# Designing a minibinder against 2-C-methyl-D-erythritol 2,4-cyclodiphosphate synthase

The target was 2-C-methyl-D-erythritol 2,4-cyclodiphosphate synthase from Actinomycetota, an enzyme of isoprenoid precursor biosynthesis.

Target sequence: MRVGLGVDAHRLEPGVPLVLGLIAFEHPTGLAGHSDGDVVAHAVCDALLAASGGPDIGVLFPSGADEWKGVTGAAMITHVLEWMAGEGAEPVNVHAVIVCESPRIGPHRDAMQEALTRALGAPVSVHATTTDQMGFTGRGEGISCQAVALVEMGG

The starting design was a helical minibinder of 91 residues: MSERERRKERRRRVFRAARRAMDLLFDEAEGLGPEEAERYINAAFAIRRYAFRKANRSGYLEGVIRALEEIAERNPKRREAAEKFIRELRE

The predicted pose of the binder on its target:
């Protein structure tokens, strides 16, 4: 079995829809990017690729490629899983920690875990924390996520 | 294309088919109570394990086929897709 760590952070911008862990939030700011900005899904993808000995996320989802413009976190996870299946790499579980001042994650944690678990086809657990108002997440400038994936390599 | 690359592409094709069947099972489960939904959710996880070459060891495939047959019987809009996936799994 192999472990991988993924870390991602995105800037919050006014008027952008917010998606975290495949859950849409009603929030005045959202995470910008070429995808839907789902920092949780991105960190999960990075962790899975790292554990599988795969390329970084930017190789699978080139920022200049029109086919990935606006891609959802769920679609990204599916594409990473497809790549992993080709390599004989199977996800065992994932744990993700969201560093987020606002919105509150707690009320949505169970739904987020269920959505990510369904997308992965393996258990995903989610914790959330703040930084006691320190740093870019504490100032509400962005949201970050760290994910750890366990992967079993087959033959 | 090398034999190694052909094998990877075959695995990816199996995974894509499995993903579609999993989504169909998850969709049917959303409208059900906890006990009834559990069967479809368990079948969806069995399909995923089959796609990664580990599902064949415990009869997961039989339970998956049974769940897909129920969907084909209950839901005319999804019947053709469910029957297609049953054929693919039996190959």
């Amino acid at each position: 079995m192999r472990v991988g760590l993924g870390v991602d952070a995105h800037r919050l911008e006014p008027g952008v829809p917010l998606v975290l862990g495949l859950i849409a939030f009603e929030h005045p700011t959202g995470l910008a990017g070429h995808s839907d900005g789902d920092v949780v899904a991105h960190a999960v993808c990075d962790a899975l690729l790292a554990a599988s000995g795969g390329p970084d996320i930017g190789v699978l989802f080139p920022s200049g490629a029109d086919e990935w413009k606006g891609v959802t976190g769920a679609a990204m996870i599916t594409h990473v899983l497809e790549w992993m299946a080709g390599e004989g790499a199977e996800p065992v579980n994932v744990h993700a920690v969201i560093v987020c001042e606002s919105p509150r994650i707690g009320p949505h944690r169970d739904a987020m875990q269920e959505a990510l678990t369904r997308a992965l086809g393996a258990p995903v657990s989610v914790h959330a924390t703040t930084t006691d108002q320190m740093g870019f997440t504490g100032r509400g400038e962005g949201i970050s996520c760290q994910a750890v994936a366990l992967v079993e390599m087959g033959g | 294309m090398s034999e190694r690359e052909r094998r990877k592409e075959r695995r990816r094709r199996v995974f894509r088919a499995a993903r579609r069947a999993m989504d169909l099972l998850f969709d049917e489960a959303e409208g059900l109570g906890p006990e009834e939904a559990e069967r479809y959710i368990n079948a969806a996880f069995a399909i995923r394990r089959y796609a990664f070459r580990k599902a064949n060891r415990s009869g997961y495939l039989e339970g998956v086929i049974r769940a897909l047959e129920e969907i084909a019987e209950r839901n005319p809009k999804r019947r053709e897709a469910a029957e297609k996936f049953i054929r693919e799994l039996r190959e």

The site comprised two helical stretches of the target, Thr78 to Glu87 and Thr117 to Leu120, the strand from Ala89 to Pro91, and nearby loops. The binder faced it with its first two helices. All structures and binding effects described here were computed, and none was measured. Each trial mutated one binder residue and was compared with the baseline, the best design up to that point.

## Trial 1: Gly63 to Leu

Gly63, in the binder's third helix, had no lasting contact with the target. With leucine in its place, predicted binding was essentially unchanged, and the baseline was kept. Leu63 made no contact either. Leucine generally suits helices better than glycine, but that brought no evident benefit here.

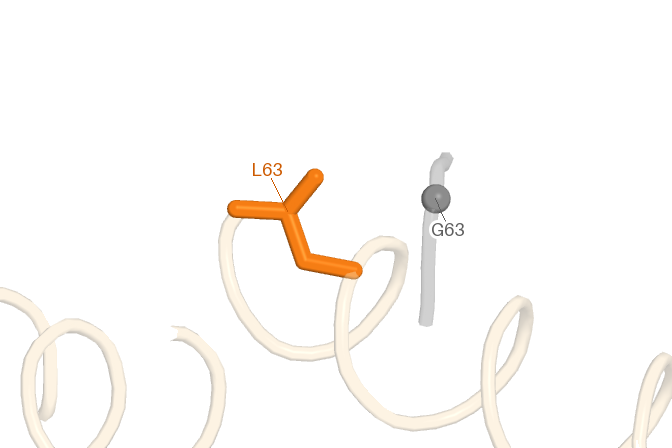
Gly63 to Leu, with the old binder laid onto the new pose and no target residue near enough to draw; close-ups show the old side chain in gray, the new in orange and target residues in blue. The close-ups each come from a single predicted structure, whose polar contacts are dashed; the description keeps to bonds found in a majority of the models.

## Trial 2: Phe26 to Val

Phe26, in the first helix, packed against the target's Arg118. The mutation to valine was predicted to be deleterious and was discarded. The complex could no longer be modelled with confidence, leaving its contacts uncertain. An aromatic ring can lie along an arginine side chain, and valine was probably too short to substitute.

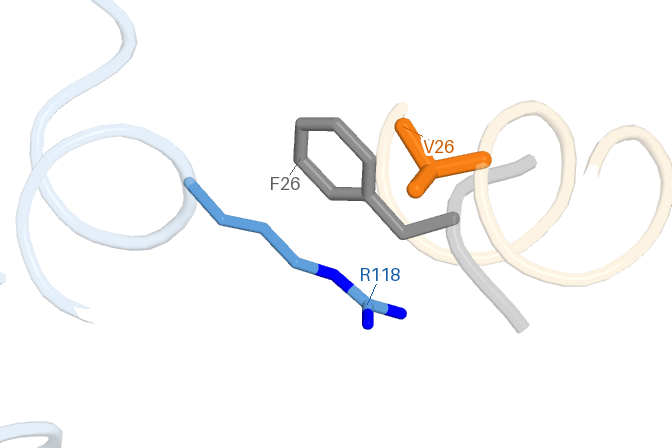
Phe26 to Val, with the target's Arg118.

## Trial 3: Arg48 to Phe

Arg48, in the second helix, formed a salt bridge with the target's Glu90, hydrogen-bonded to the backbone of Pro91 and Gly121, and packed against Glu90 and Gly121. Phenylalanine made the design less likely to bind, by the model, and was not kept. No reliable pose emerged, plausibly because the ring offered neither positive charge nor hydrogen-bond donors.

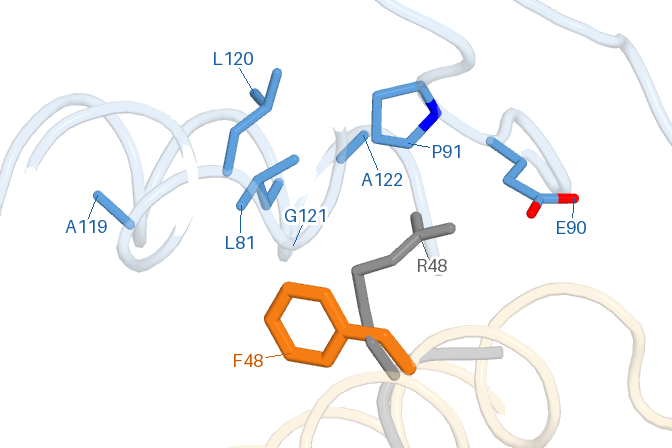
Arg48 to Phe, with target residues including Glu90, Pro91 and Gly121.

## Trial 4: Ala55 to Gly

Ala55 lay in the loop after the second helix and did not steadily touch the target. The modelled interface improved with glycine, and this design became the baseline. Gly55 was also out of contact, so the contacts did not explain the gain. Glycine may have allowed a more comfortable turn in the loop.

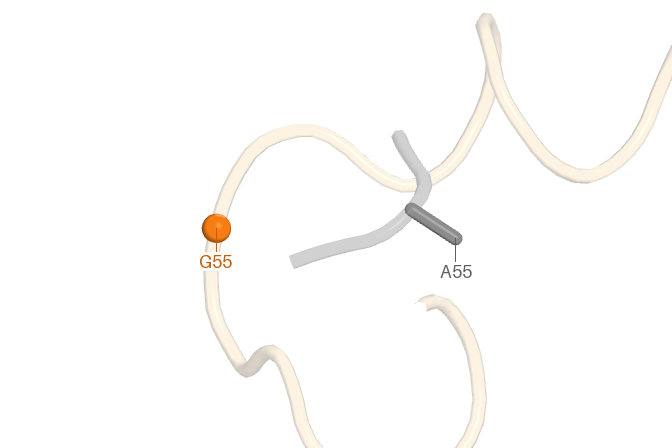
Ala55 to Gly, with the old binder laid onto the new pose and no target residue near enough to draw.

## Trial 5: Phe15 to Met

Phe15, in the first helix, rested on Leu81, Glu82 and Ala85 of the target. Methionine reduced predicted binding, so phenylalanine stayed. Met15 reached Glu82 and Ala85 but not Leu81. The binder also lost contacts from Glu30, Phe45 and Arg48 to the target's Arg118, Thr117 and Glu90, respectively. A flexible chain may have seated the helix less firmly than a broad ring.

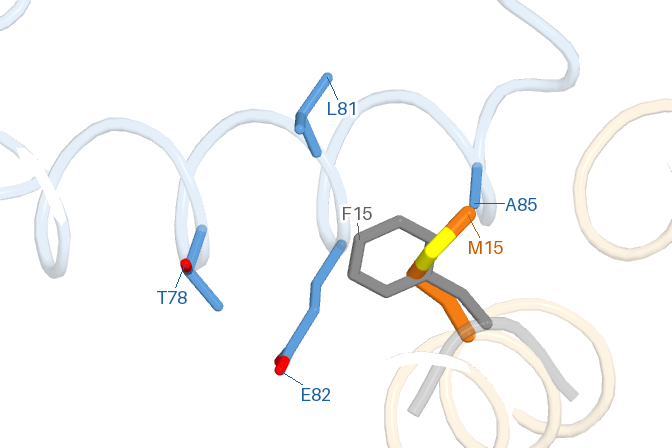
Phe15 to Met, with the target's Thr78, Leu81, Glu82 and Ala85.

## Trial 6: Asp27 to Tyr

Asp27, further along the first helix, had no persistent target contact in this baseline. Tyrosine was predicted to be deleterious and was rejected. Tyr27 found no partner either, so direct contacts gave no explanation. Removing a negative charge near the target's Arg118 may have mattered.

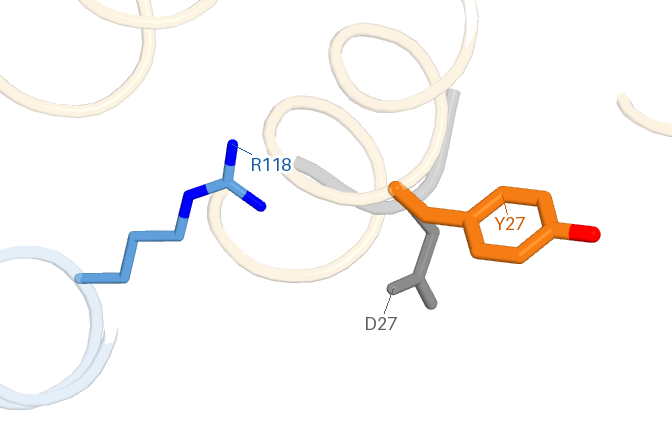
Asp27 to Tyr, with the target's Arg118.

## Trial 7: Phe45 to Leu

Phe45, in the second helix, lay against the target's Thr117 and Gly121. On mutation to leucine the modelled interface deteriorated, and the baseline stood. Leu45 touched only Gly121, and the binder's Arg19 came away from the target's Thr78. Leucine preserved hydrophobicity but apparently could not cover the same surface.

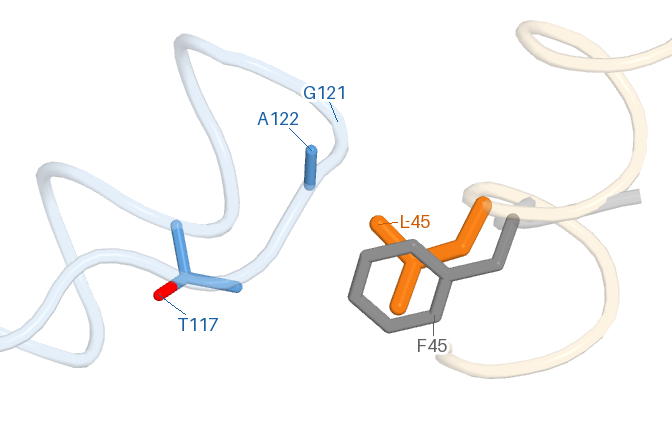
Phe45 to Leu, with the target's Thr117, Gly121 and Ala122.

## Trial 8: Arg48 to Tyr

Arg48 linked the target's Glu90 side chain with the backbone at Pro91 and Gly121. Predicted binding was reduced with tyrosine, and arginine was retained. Tyr48 hydrogen-bonded to the target's Leu120 backbone and packed against Leu120 and Gly121, while the binder's Arg49 picked up a salt bridge to Glu90. Both aromatic replacements suggested that this position needed arginine's combination of charge and hydrogen-bond donors.

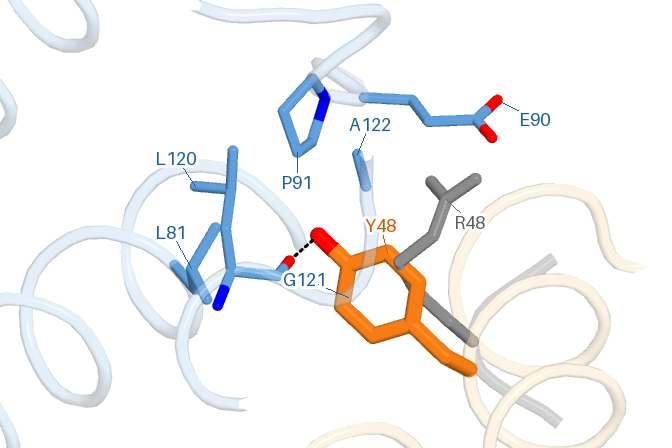
Arg48 to Tyr, with target residues including Glu90, Pro91, Leu120 and Gly121.

## Trial 9: Glu30 to Leu

Glu30, in the first helix, formed a salt bridge with the target's Arg118. The leucine variant was less likely to bind, by the model, and was set aside. Leu30 only grazed Arg118. The binder's Arg19 gained packing against the target's Ala119, but this evidently did not compensate for the lost charge pair.

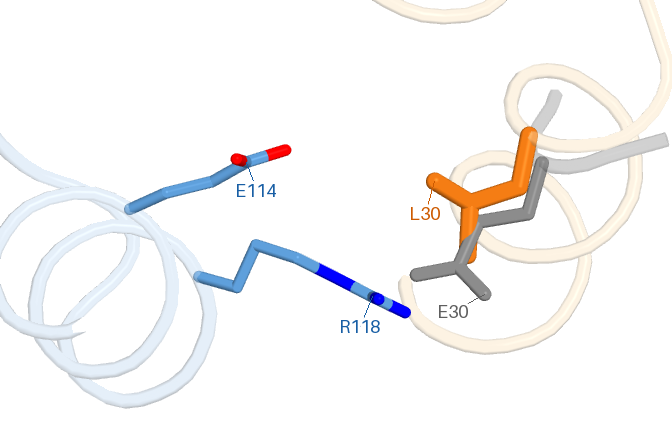
Glu30 to Leu, with the target's Glu114 and Arg118.

## Trial 10: Ala21 to Ile

Ala21 sat in the first helix without regular contact with the target. Isoleucine greatly improved predicted binding and joined Gly55 in the baseline.

Ile21 did not engage the target itself. However, the binder's Phe45 gained packing against the target's Ala122, and Arg48 shifted its packing from Glu90 to Pro91. The larger hydrophobic side chain may have filled space within the binder and adjusted how its helices met the site.

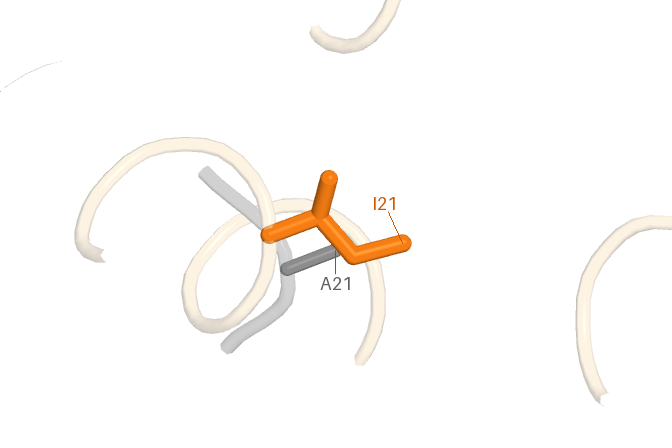
Ala21 to Ile, with no target residue near enough to draw.

## Trial 11: Arg49 to His

Arg49, in the second helix, had begun with a salt bridge to the target's Glu90 but by now only brushed it. Histidine was predicted to be deleterious and was not adopted. His49 nevertheless packed against Glu90 and hydrogen-bonded to it, so the visible contacts did not account for the result. Histidine is mostly uncharged at neutral pH, and positive charge near this glutamate may have been worth more.

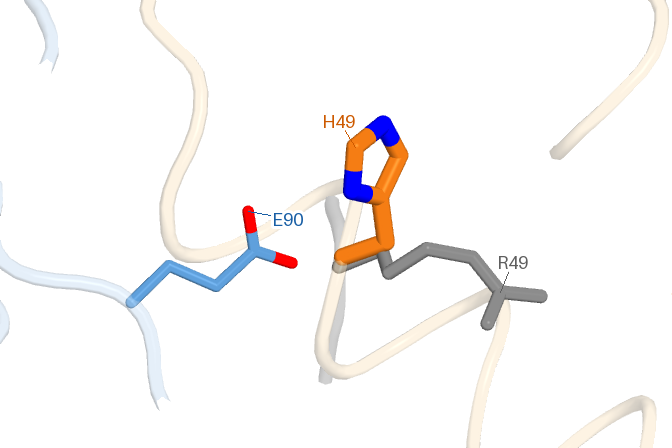
Arg49 to His, with the target's Glu90.

## Trial 12: Phe15 to Met

In the baseline carrying Ile21, Phe15 still packed against the target's Leu81, Glu82 and Ala85. With methionine the modelled interface deteriorated sharply, and the mutation was dropped.

This time Met15 retained the same partners. The binder's Asp23 gained a salt bridge to the target's Arg118, while Arg19 lost its packing against Thr78. Loss of the Leu81 contact therefore could not explain both methionine results, and the ring's shape and rigidity seemed the likelier requirement.

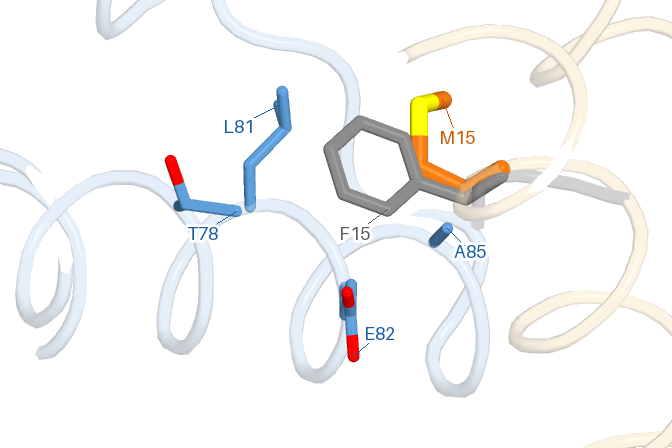
Phe15 to Met, with the target's Thr78, Leu81, Glu82 and Ala85.

## Trial 13: Phe52 to His

Phe52, in the second helix, covered the target's Leu81, Met84, Ala85, Ala89, Glu90 and Pro91. Histidine was predicted to be beneficial and was carried forward with Ile21 and Gly55.

His52 kept that packing, except against Ala89, and added a hydrogen bond to the Leu81 backbone. The binder's Arg11 also gained a hydrogen bond to the target's Ala85 backbone, and Asp23 a salt bridge to Arg118. Histidine probably suited this spot because it remained a flat ring while offering a polar nitrogen to the backbone.

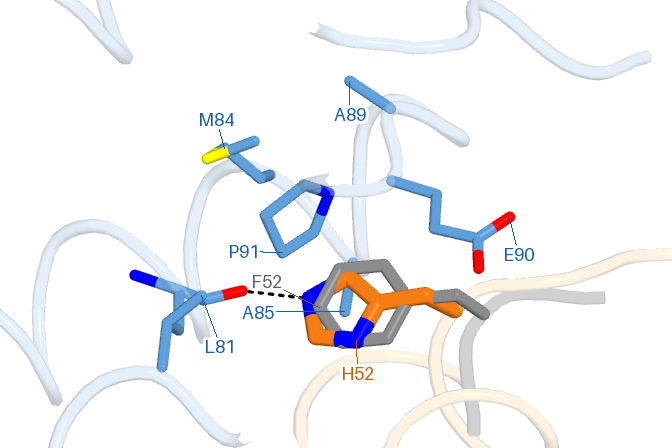
Phe52 to His, with target residues including Leu81, Met84, Ala85 and Pro91.

## Trial 14: Phe15 to Leu

Phe15 now touched the target's Thr78 as well as Leu81, Glu82 and Ala85. Leucine left the design far less likely to bind, by the model, and was discarded.

Leu15 missed Thr78, as did the binder's Arg19. The hydrogen bonds from Arg11 and His52 to the target's Ala85 and Leu81 backbone disappeared, although Arg12 gained packing against Gly86. As with methionine, hydrophobicity alone seemed insufficient to replace the ring.

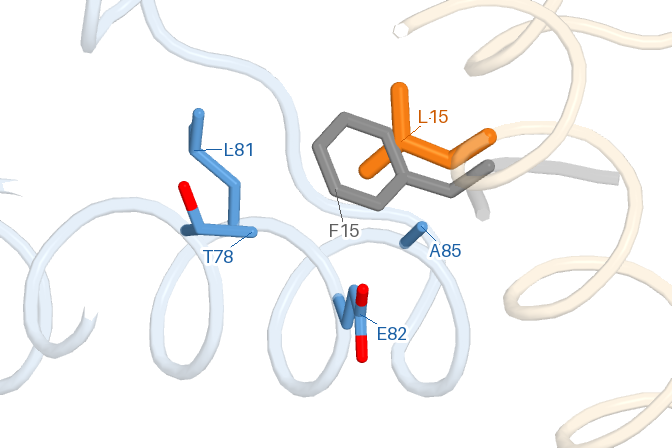
Phe15 to Leu, with the target's Thr78, Leu81, Glu82 and Ala85.

## Trial 15: Asp27 to Ser

In this baseline, Asp27 formed a salt bridge with the target's Arg118. Predicted binding fell steeply with serine, so aspartate remained. Ser27 made no stable contact, and the binder's Asp23 also lost its bridge to Arg118. Further away, Arg11 lost its hydrogen bond to the target's Ala85 and His52 its packing against Met84. Both large and small neutral replacements had now fared worse, pointing to charge as the useful property.

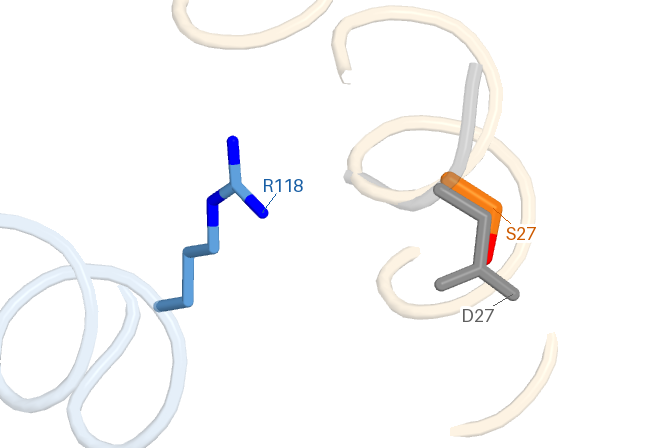
Asp27 to Ser, with the target's Arg118.

## Trial 16: Lys54 to His

Lys54, in the loop after the second helix, packed against the target's terminal Gly155 and hydrogen-bonded to its backbone. Histidine was predicted to be strongly deleterious and was rejected. His54 had no steady partner, and the binder's Arg11 and Asp23 lost their polar links to the target's Ala85 and Arg118. Histidine probably lacked the reach and charge to hold the chain end.

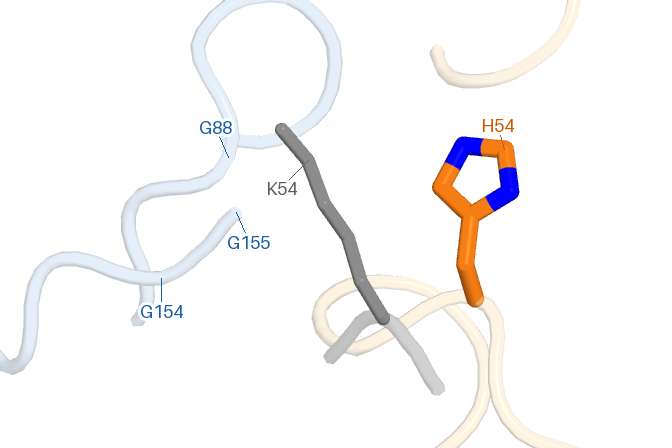
Lys54 to His, with the target's Gly88, Gly154 and Gly155.

## Trial 17: Lys54 to Tyr

Lys54, with its hydrogen bond to the target's Gly155, was next changed to tyrosine. The modelled interface deteriorated markedly, and lysine was kept. Tyr54 made no lasting contact. The same Arg11 and Asp23 links vanished, along with the packing of His52 against the target's Met84, while the binder's Arg12 gained contact with Gly86. Neither ring appeared able to replace a flexible, positively charged side chain.

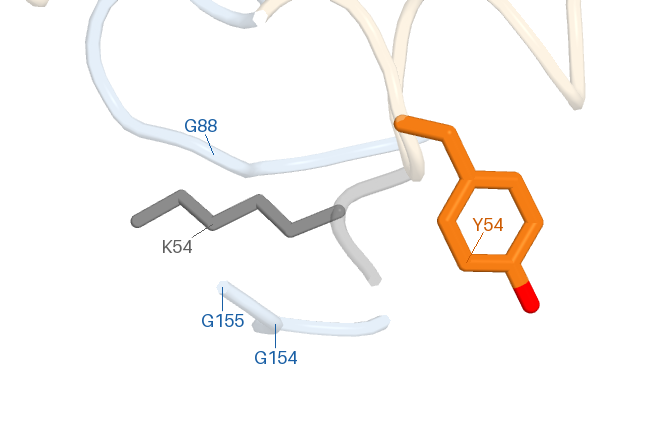
Lys54 to Tyr, with the target's Gly88, Gly154 and Gly155.

## Trial 18: Ala51 to Gly

Ala51, in the second helix, made only glancing contact with the target's Ala85. Glycine greatly reduced predicted binding and was not retained. Gly51 lost that contact, and the binder's Arg11, Arg12 and Arg19 lost interactions with the target's Ala85, Glu87 and Thr78, respectively. Glycine, which had helped in the nearby loop, may have loosened this helix or left a packing gap.

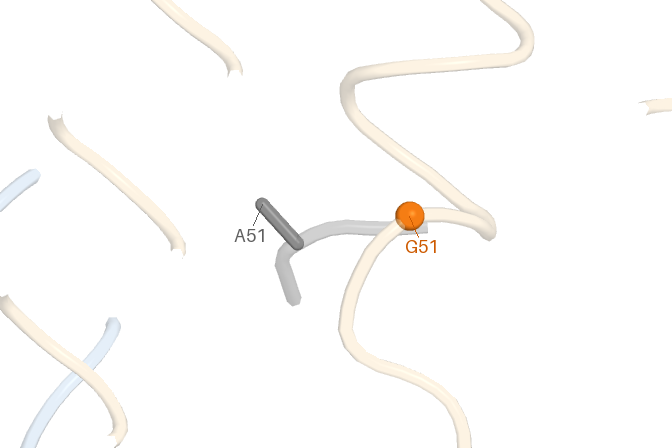
Ala51 to Gly, with the old binder laid onto the new pose and no target residue near enough to draw.

## The final design

The best design came from trial 13 and combined Ala21 to Ile, Phe52 to His and Ala55 to Gly. Its predicted binding was far better than that of the starting design, and its interface was modelled with confidence.

Final sequence: MSERERRKERRRRVFRAARRIMDLLFDEAEGLGPEEAERYINAAFAIRRYAHRKGNRSGYLEGVIRALEEIAERNPKRREAAEKFIRELRE

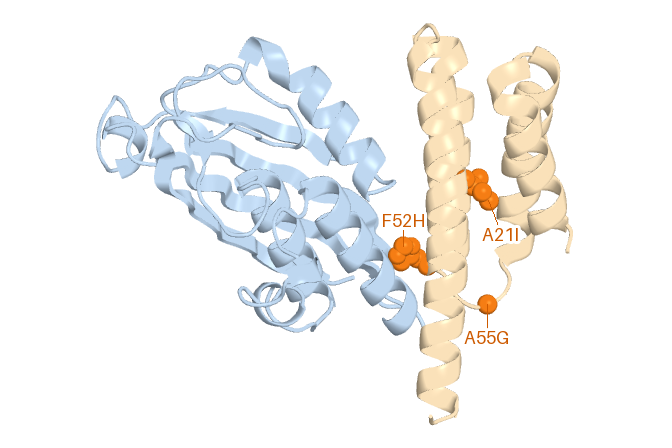
The whole final complex, with the target in pale blue, the binder in pale orange and the side chains that differ from the start as orange spheres.

## What this target wants from a binder

The predictions favored rings at the main packing positions: Phe15 on the target's Thr78 to Ala85 helix, Phe26 against Arg118, and Phe45 over Thr117 and Gly121 to Pro123. At binder position 52 they preferred histidine, which could both pack and hydrogen-bond to the target's Leu81 backbone.

They also favored complementary charge: Arg48 and Arg49 near the target's Glu90, Lys54 at Gly155, and Asp27 and Glu30 near Arg118, although Arg49 and Glu30 had no steady contact in the final model. The binder's Lys8, Arg12, Arg16, Asp23 and Arg53 formed further salt bridges, and Arg11 and Arg19 hydrogen-bonded to the target's backbone, but these positions were never varied.

Away from direct contact, the predictions favored a larger hydrophobic residue at binder position 21 and glycine at loop position 55. They argued against exchanging the interface phenylalanines for aliphatic side chains, neutralizing the tested charges, or placing glycine at helical position 51.